Designing a minibinder against a DUF1508 domain-containing protein

This site, on a DUF1508 domain-containing protein from candidate-phyla bacteria, poses a problem of mixed chemistry. A loop rich in serine, threonine and proline lies beside hydrophobic strand residues and the start of a helix, with charged groups nearby. A binder has to cover the nonpolar surface while compensating any polar groups it strips of water.

The target sequence is: MNVLAFSTPPTSDWRWRIVGSDGEIVEESSVSFPTIAHATAAGTERLQFHRDRDRPPPARAPWRRRR

The starting design, a 90-residue minibinder that meets the target with its third and fourth helices, is: SERELRRAKRIFRRKLRKIKRAVKSRSKSVRELYYELRAAIIAFAKAVAGDKYHYDIAKKALRDLEELFGKGLSYMDLLNIINALLHAAR

Predicted complex (target, then binder):
């Protein structure tokens, strides 16, 4: 998955989209941003959310926490 | 005209793809690529001055690029700007 900033006529504001490996649009921002850099930064944060959700949880050792 | 706009977009996309290749291969410095990309955006803005949407995105992208250069432009910043402009110039 990767982030792309895009603009749609007639407005010159930027939105981000997350694109899957097969070119499918996974998500688009509902808000727009004044610059490409702001849009890509916001989309990158959202991409990290998707990657964290899909990451398998760490293997849990029994009873590692005690107090 | 619409024909002139399509030609301007085609020329711009050609320049952007050439610069993008150099960004990805790191064959030129960030400073050199900055000036190449800046020149390409300025040329596009002049060619599309009669089209408000494309002129506005070109001028905004130029300001964004110049601001990033002053703060410390990276190869990733260049790539993000080029990809966004390629999409806008379709």
């Amino acid at each position: 998955m990767n982030v792309l900033a895009f603009s749609t006529p007639p407005t010159s504001d930027w939105r981000w989209r997350i694109v899957g490996s097969d070119g499918e649009i996974v998500e688009e921002s509902s808000v727009s941003f004044p610059t490409i850099a702001h849009a890509t930064a916001a989309g990158t944060e959202r991409l990290q959310f998707h990657r964290d959700r899909d990451r398998p949880p760490p293997a849990r050792a029994p009873w590692r926490r005690r107090r | 005209s619409e024909r002139e706009l399509r030609r301007a977009k085609r020329i711009f996309r050609r320049k952007l793809r050439k610069i993008k290749r150099a960004v990805k291969s790191r064959s030129k410095s960030v400073r050199e690529l900055y000036y190449e990309l800046r020149a390409a955006i300025i040329a596009f803005a002049k060619a599309v001055a009669g089209d408000k949407y494309h002129y506005d995105i070109a001028k905004k992208a130029l300001r964004d690029l110049e601001e990033l250069f002053g703060k410390g432009l990276s190869y990733m910043d260049l790539l993000n700007i080029i990809n966004a402009l390629l999409h806008a110039a379709r």

All structures and outcomes here are computed rather than measured, so read each effect on binding as a prediction. Every round makes substitutions in the current lead, the best binder design so far.

Round 1. The predicted effect of D64E with I81W on binding is strongly negative. In the starting binder, D64 on helix 3 rests against target T35 and hydrogen-bonds to the backbone of I36 and A37, while I81 on helix 4 touches target I36. The variant has no reliable docked arrangement. Crowding by the tryptophan is plausible, but this round cannot separate the two substitutions, and neither is kept.

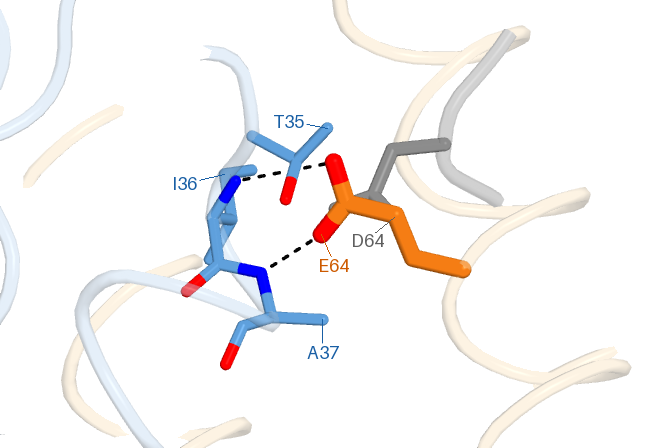
D64E beside target T35, I36 and A37, with the old side chain gray, the new one orange and target residues blue. Throughout, dashed lines are the polar contacts of just the one model drawn; some don't hold up in repeat predictions, and the text doesn't count them.

Round 2. The D64W variant's affinity is estimated to be far lower than that of the current lead. Its position on the target is uncertain. An indole cannot accept backbone hydrogen bonds as the aspartate does, and is probably too bulky for the start of the target helix.

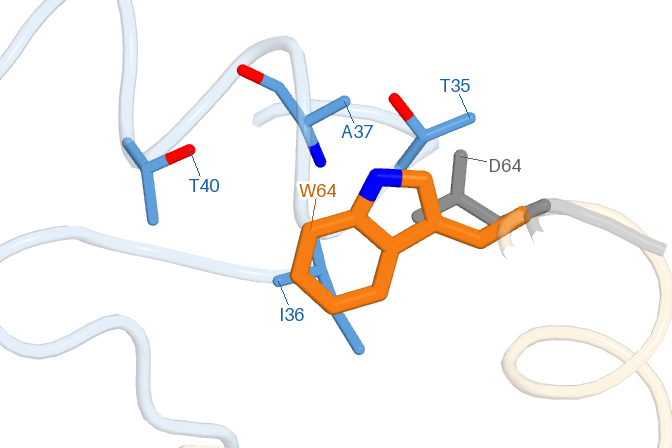
D64W laid onto the earlier pose, near target T35, I36, A37 and T40.

Round 3. Together, I57L and H87E are expected to strengthen the complex. On binder helix 3, the leucine retains the isoleucine's contact with target W14 but loses S12. On helix 4, the glutamate stays against target L4, gives up F6 and forms a salt bridge with R17. That charge pair is the likeliest source of the gain, although it is not tested alone. Both substitutions are carried forward.

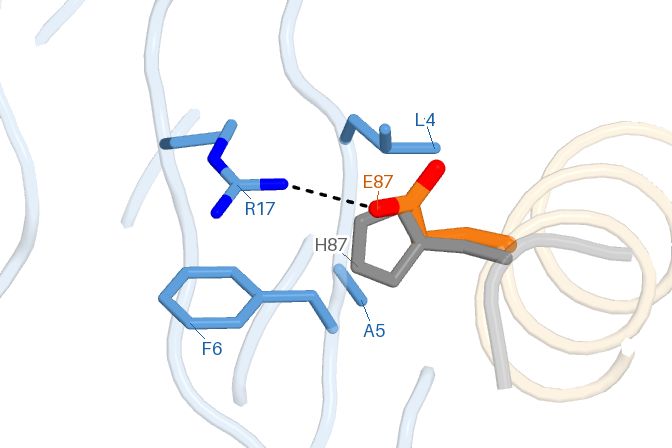
H87E with target L4, A5, F6 and R17.

Round 4. With Y53W, predicted binding goes up. The tyrosine, on binder helix 3, hydrogen-bonds to target S7 and lies along T8 through T11. The tryptophan covers S7 through P10 and hydrogen-bonds to the T11 backbone instead. Its broader ring presumably suits the loop's prolines well enough to outweigh the loss of a salt bridge between binder K60 and target D13. W53 joins the current lead.

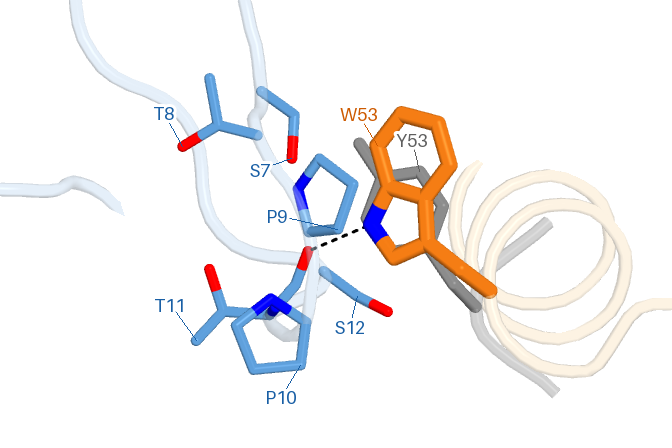
Y53W against the target loop from S7 to S12.

Round 5. Relative to the current lead, L57R with E87Q makes the modelled interaction much weaker. Binder L57 by now touches target S12 as well as W14, and E87 pairs with target R17; the variant yields no trustworthy pose. Placing a charge against W14 and neutralizing the partner of R17 could each contribute.

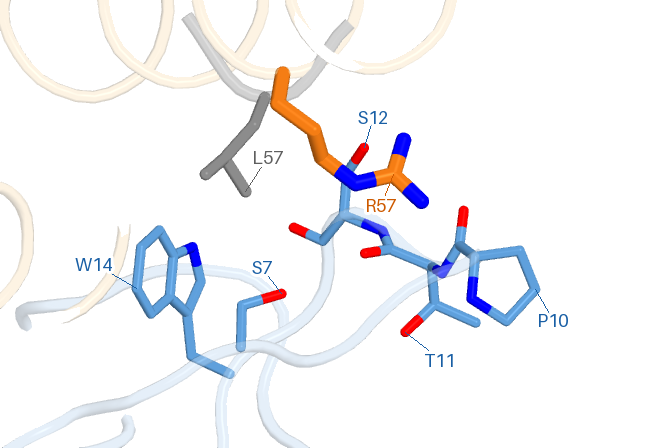
L57R laid onto the earlier pose, near target S7, P10, T11, S12 and W14.

Round 6. The computed effect of A84M with E87M on binding is sharply negative. Binder A84, on helix 4, nestles among target A5, W14 and I36, where a methionine may not fit, and M87 cannot form the salt bridge to target R17. With no dependable placement for the variant, both explanations remain inferences.

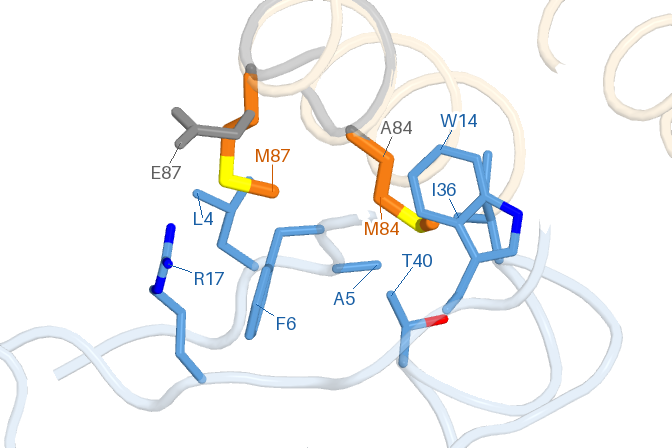
A84M and E87M on the earlier pose, with target L4, A5, W14, R17 and I36.

Round 7. The variant carrying K60S and A84W has an estimated affinity far below the current lead's. Binder K60, on helix 3, lies against target S12 and at this stage hydrogen-bonds to the P34 backbone. Serine is probably too short to do the same, while tryptophan likely overfills the alanine's space. No convincing complex emerges to tell these apart.

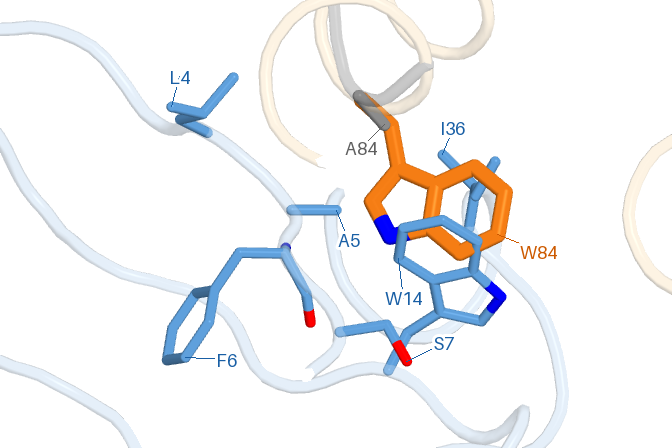
A84W on the earlier pose, among target L4 through S7, W14 and I36.

Round 8. Note that K60R is expected to weaken the complex. The arginine stays against target S12 and hydrogen-bonds to its backbone, but the lysine's bond to P34 disappears. Elsewhere, binder L57 loses target S12 and binder L68 picks up target A37. Since the charge is unchanged, the shape of the side chain seems to matter, and lysine stays.

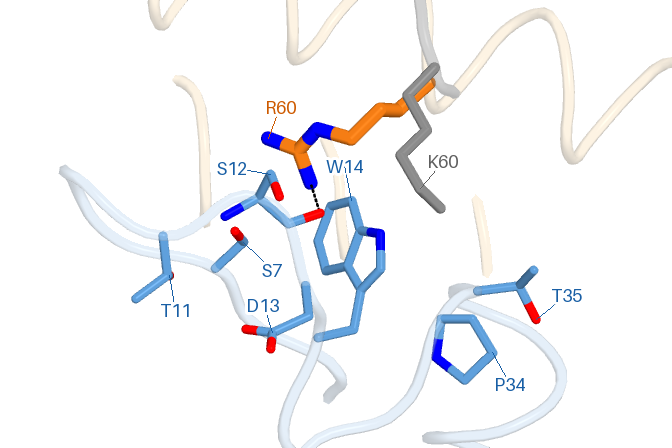
K60R with target S12, D13, W14, P34 and T35.

Round 9. With K60P, predicted binding drops steeply. The variant cannot be placed with confidence. Proline lacks the lysine's reach toward target S12 and P34, and having no backbone amide hydrogen, it may also distort binder helix 3.

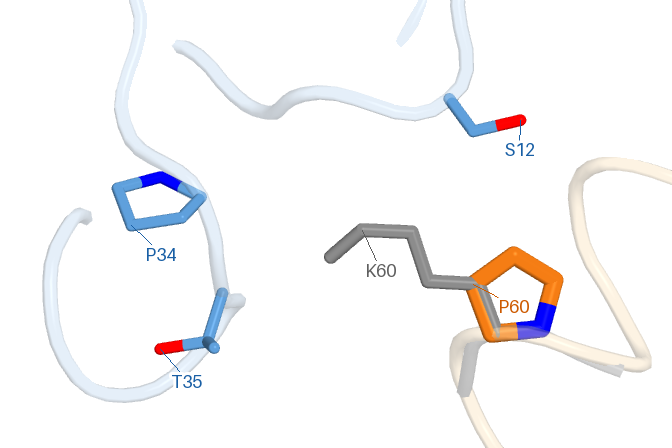
K60P laid onto the earlier pose, near target S12, P34 and T35.

Round 10. Relative to the current lead, K60L with A84S makes the computed interaction far weaker. The bound geometry is unresolved. Leucine removes the amine that bonds to the target P34 backbone, and serine brings a hydroxyl into the nonpolar surroundings of target A5, W14 and I36. Either could be responsible.

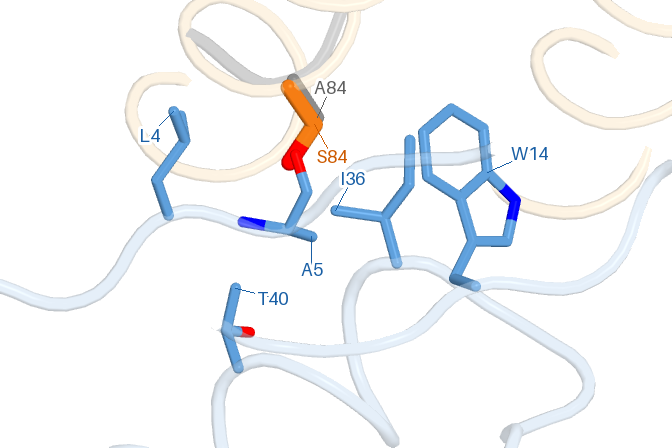
A84S on the earlier pose, with target L4, A5, W14, I36 and T40.

Round 11. The predicted effect of L57I with D64E on binding is positive. Going in, binder D64 only touches target T35, having lost its original backbone hydrogen bonds. Glutamate, a methylene longer, lies against T35 and I36 and restores the bonds to the I36 and A37 backbone, apparently capping the target helix. Binder I57 touches target S12 and W14 just as leucine does, while K60 regains its salt bridge to target D13 and bonds to the S12 backbone. Both substitutions are kept and share the credit. In hindsight, I81W looks the likelier culprit in round 1, though the background differs.

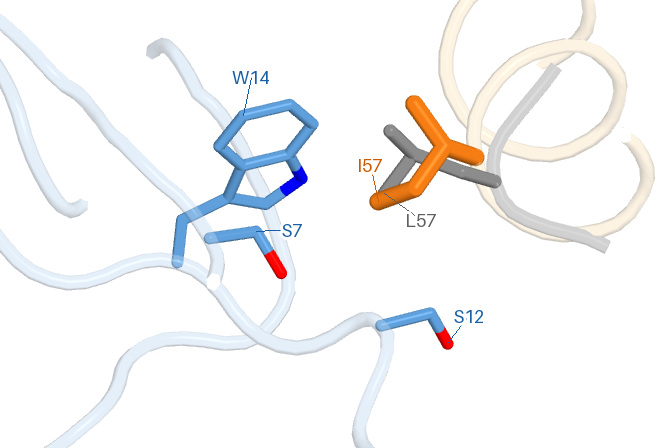
L57I beside target S7, S12 and W14.

Round 12. The affinity of the variant with K60R and A61K is estimated to be much lower than the current lead's. Binder K60 engages target S12 and D13, and its neighbor A61 only grazes target I36. The variant has no credible pose. Arginine is already unfavorable in round 8, and a long, charged side chain beside I36 may add to the cost.

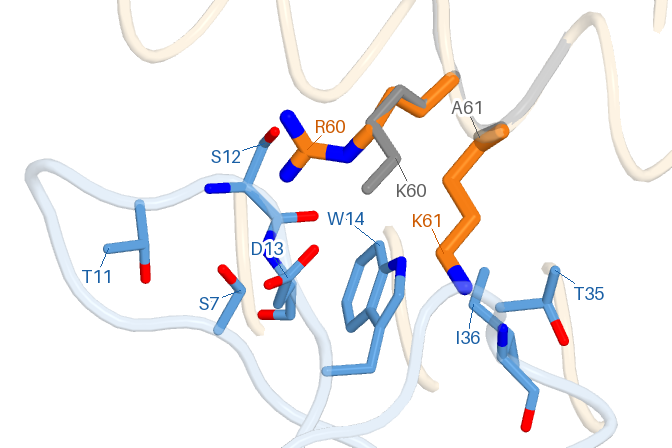
K60R and A61K on the earlier pose, near target S12, D13, W14, T35 and I36.

Round 13. W53E is expected to weaken the complex greatly. The tryptophan's spread over target S7 through P10 shrinks to a contact with P9, and the hydrogen bond to T11 is gone. Binder E87 gains target F6, but that evidently cannot make up for uncovering the loop.

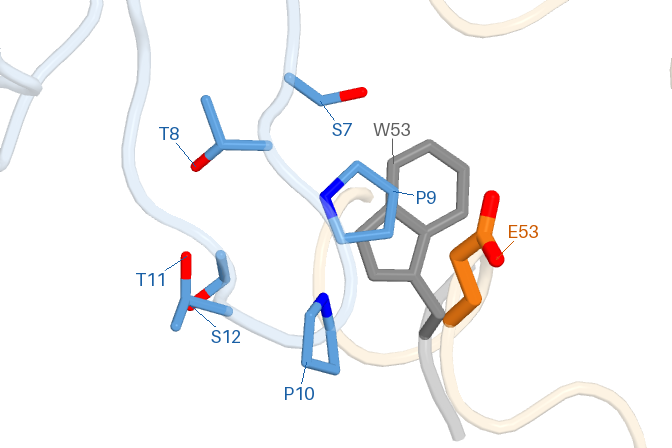
W53E against target residues S7 through S12.

Round 14. With E64Q, modelled binding falls a long way. No reliable complex is found, although glutamine is nearly the size of glutamate. This suggests that charge matters: a carboxylate suits the backbone amides of target I36 and A37, at the positive end of the helix dipole, better than a neutral amide does.

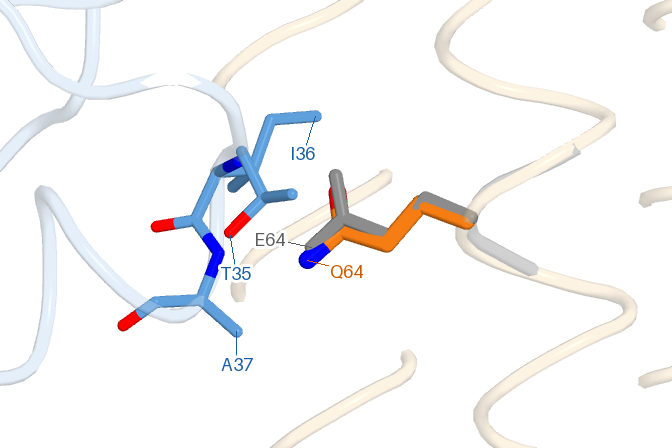
E64Q laid onto the earlier pose, beside target T35, I36 and A37.

Round 15. Relative to the current lead, N80T with N83Y makes the predicted interaction weaker. On binder helix 4, residue 80 still touches target T40 and residue 83 still only brushes target L4, while E87 adds a contact with target F6. These contacts do not explain the loss.

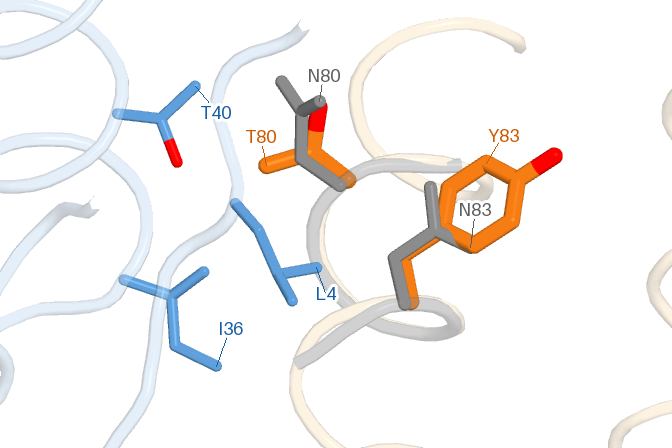
N80T and N83Y with target L4, I36 and T40.

Round 16. The computed effect of A84L on binding is severely negative. Leucine should suit target A5, W14 and I36 chemically, yet the variant finds no well-defined pose, so size is the likely problem. This lone substitution supports crowding at binder position 84 as a factor in rounds 6 and 7.

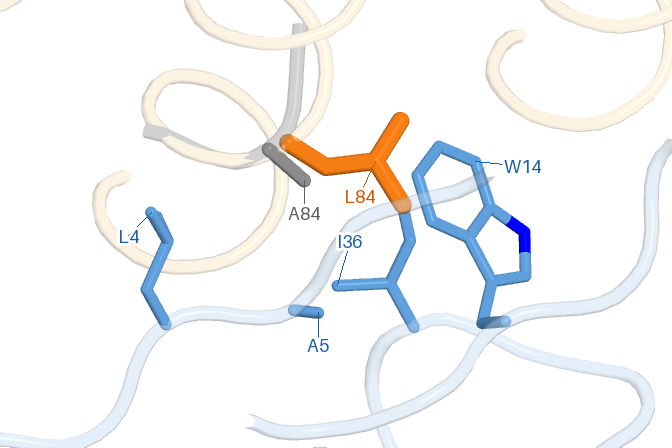
A84L on the earlier pose, among target L4, A5, W14 and I36.

The best design overall comes from round 11. It differs from the start by Y53W, D64E and H87E, position 57 having returned to isoleucine. Its interface is confidently modelled, and it is predicted to bind far better than the starting design.

Its sequence is: SERELRRAKRIFRRKLRKIKRAVKSRSKSVRELYYELRAAIIAFAKAVAGDKWHYDIAKKALRELEELFGKGLSYMDLLNIINALLEAAR

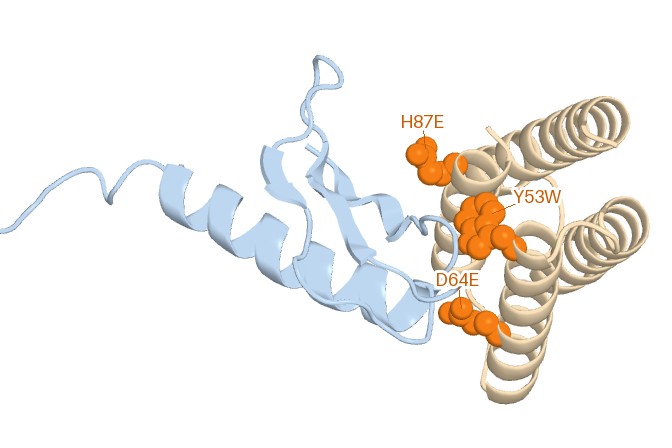
The whole final complex, with the target pale blue, the binder pale orange and side chains that differ from the start as orange spheres.

For this target, the predictions favor a binder with a closely fitted nonpolar center and well-placed charges around it. On helix 3, that means tryptophan at 53 to cover the target's proline-containing loop, isoleucine or leucine at 57 against target W14, lysine at 60 for target S12 and D13, and a carboxylate at 64, glutamate in the best design, for the backbone of target I36 and A37. On helix 4, they favor keeping alanine at 84 and isoleucine at 81 against target I36, and asparagine at 80 by target T40, with glutamate at 87 facing target R17. They argue most directly against bulk at 84, a neutral residue at 64, arginine or proline at 60, and trading the ring at 53 for an acid. Bulk at 81 and positive charge at 57 or 61 also look unfavorable, though that evidence comes only from paired substitutions.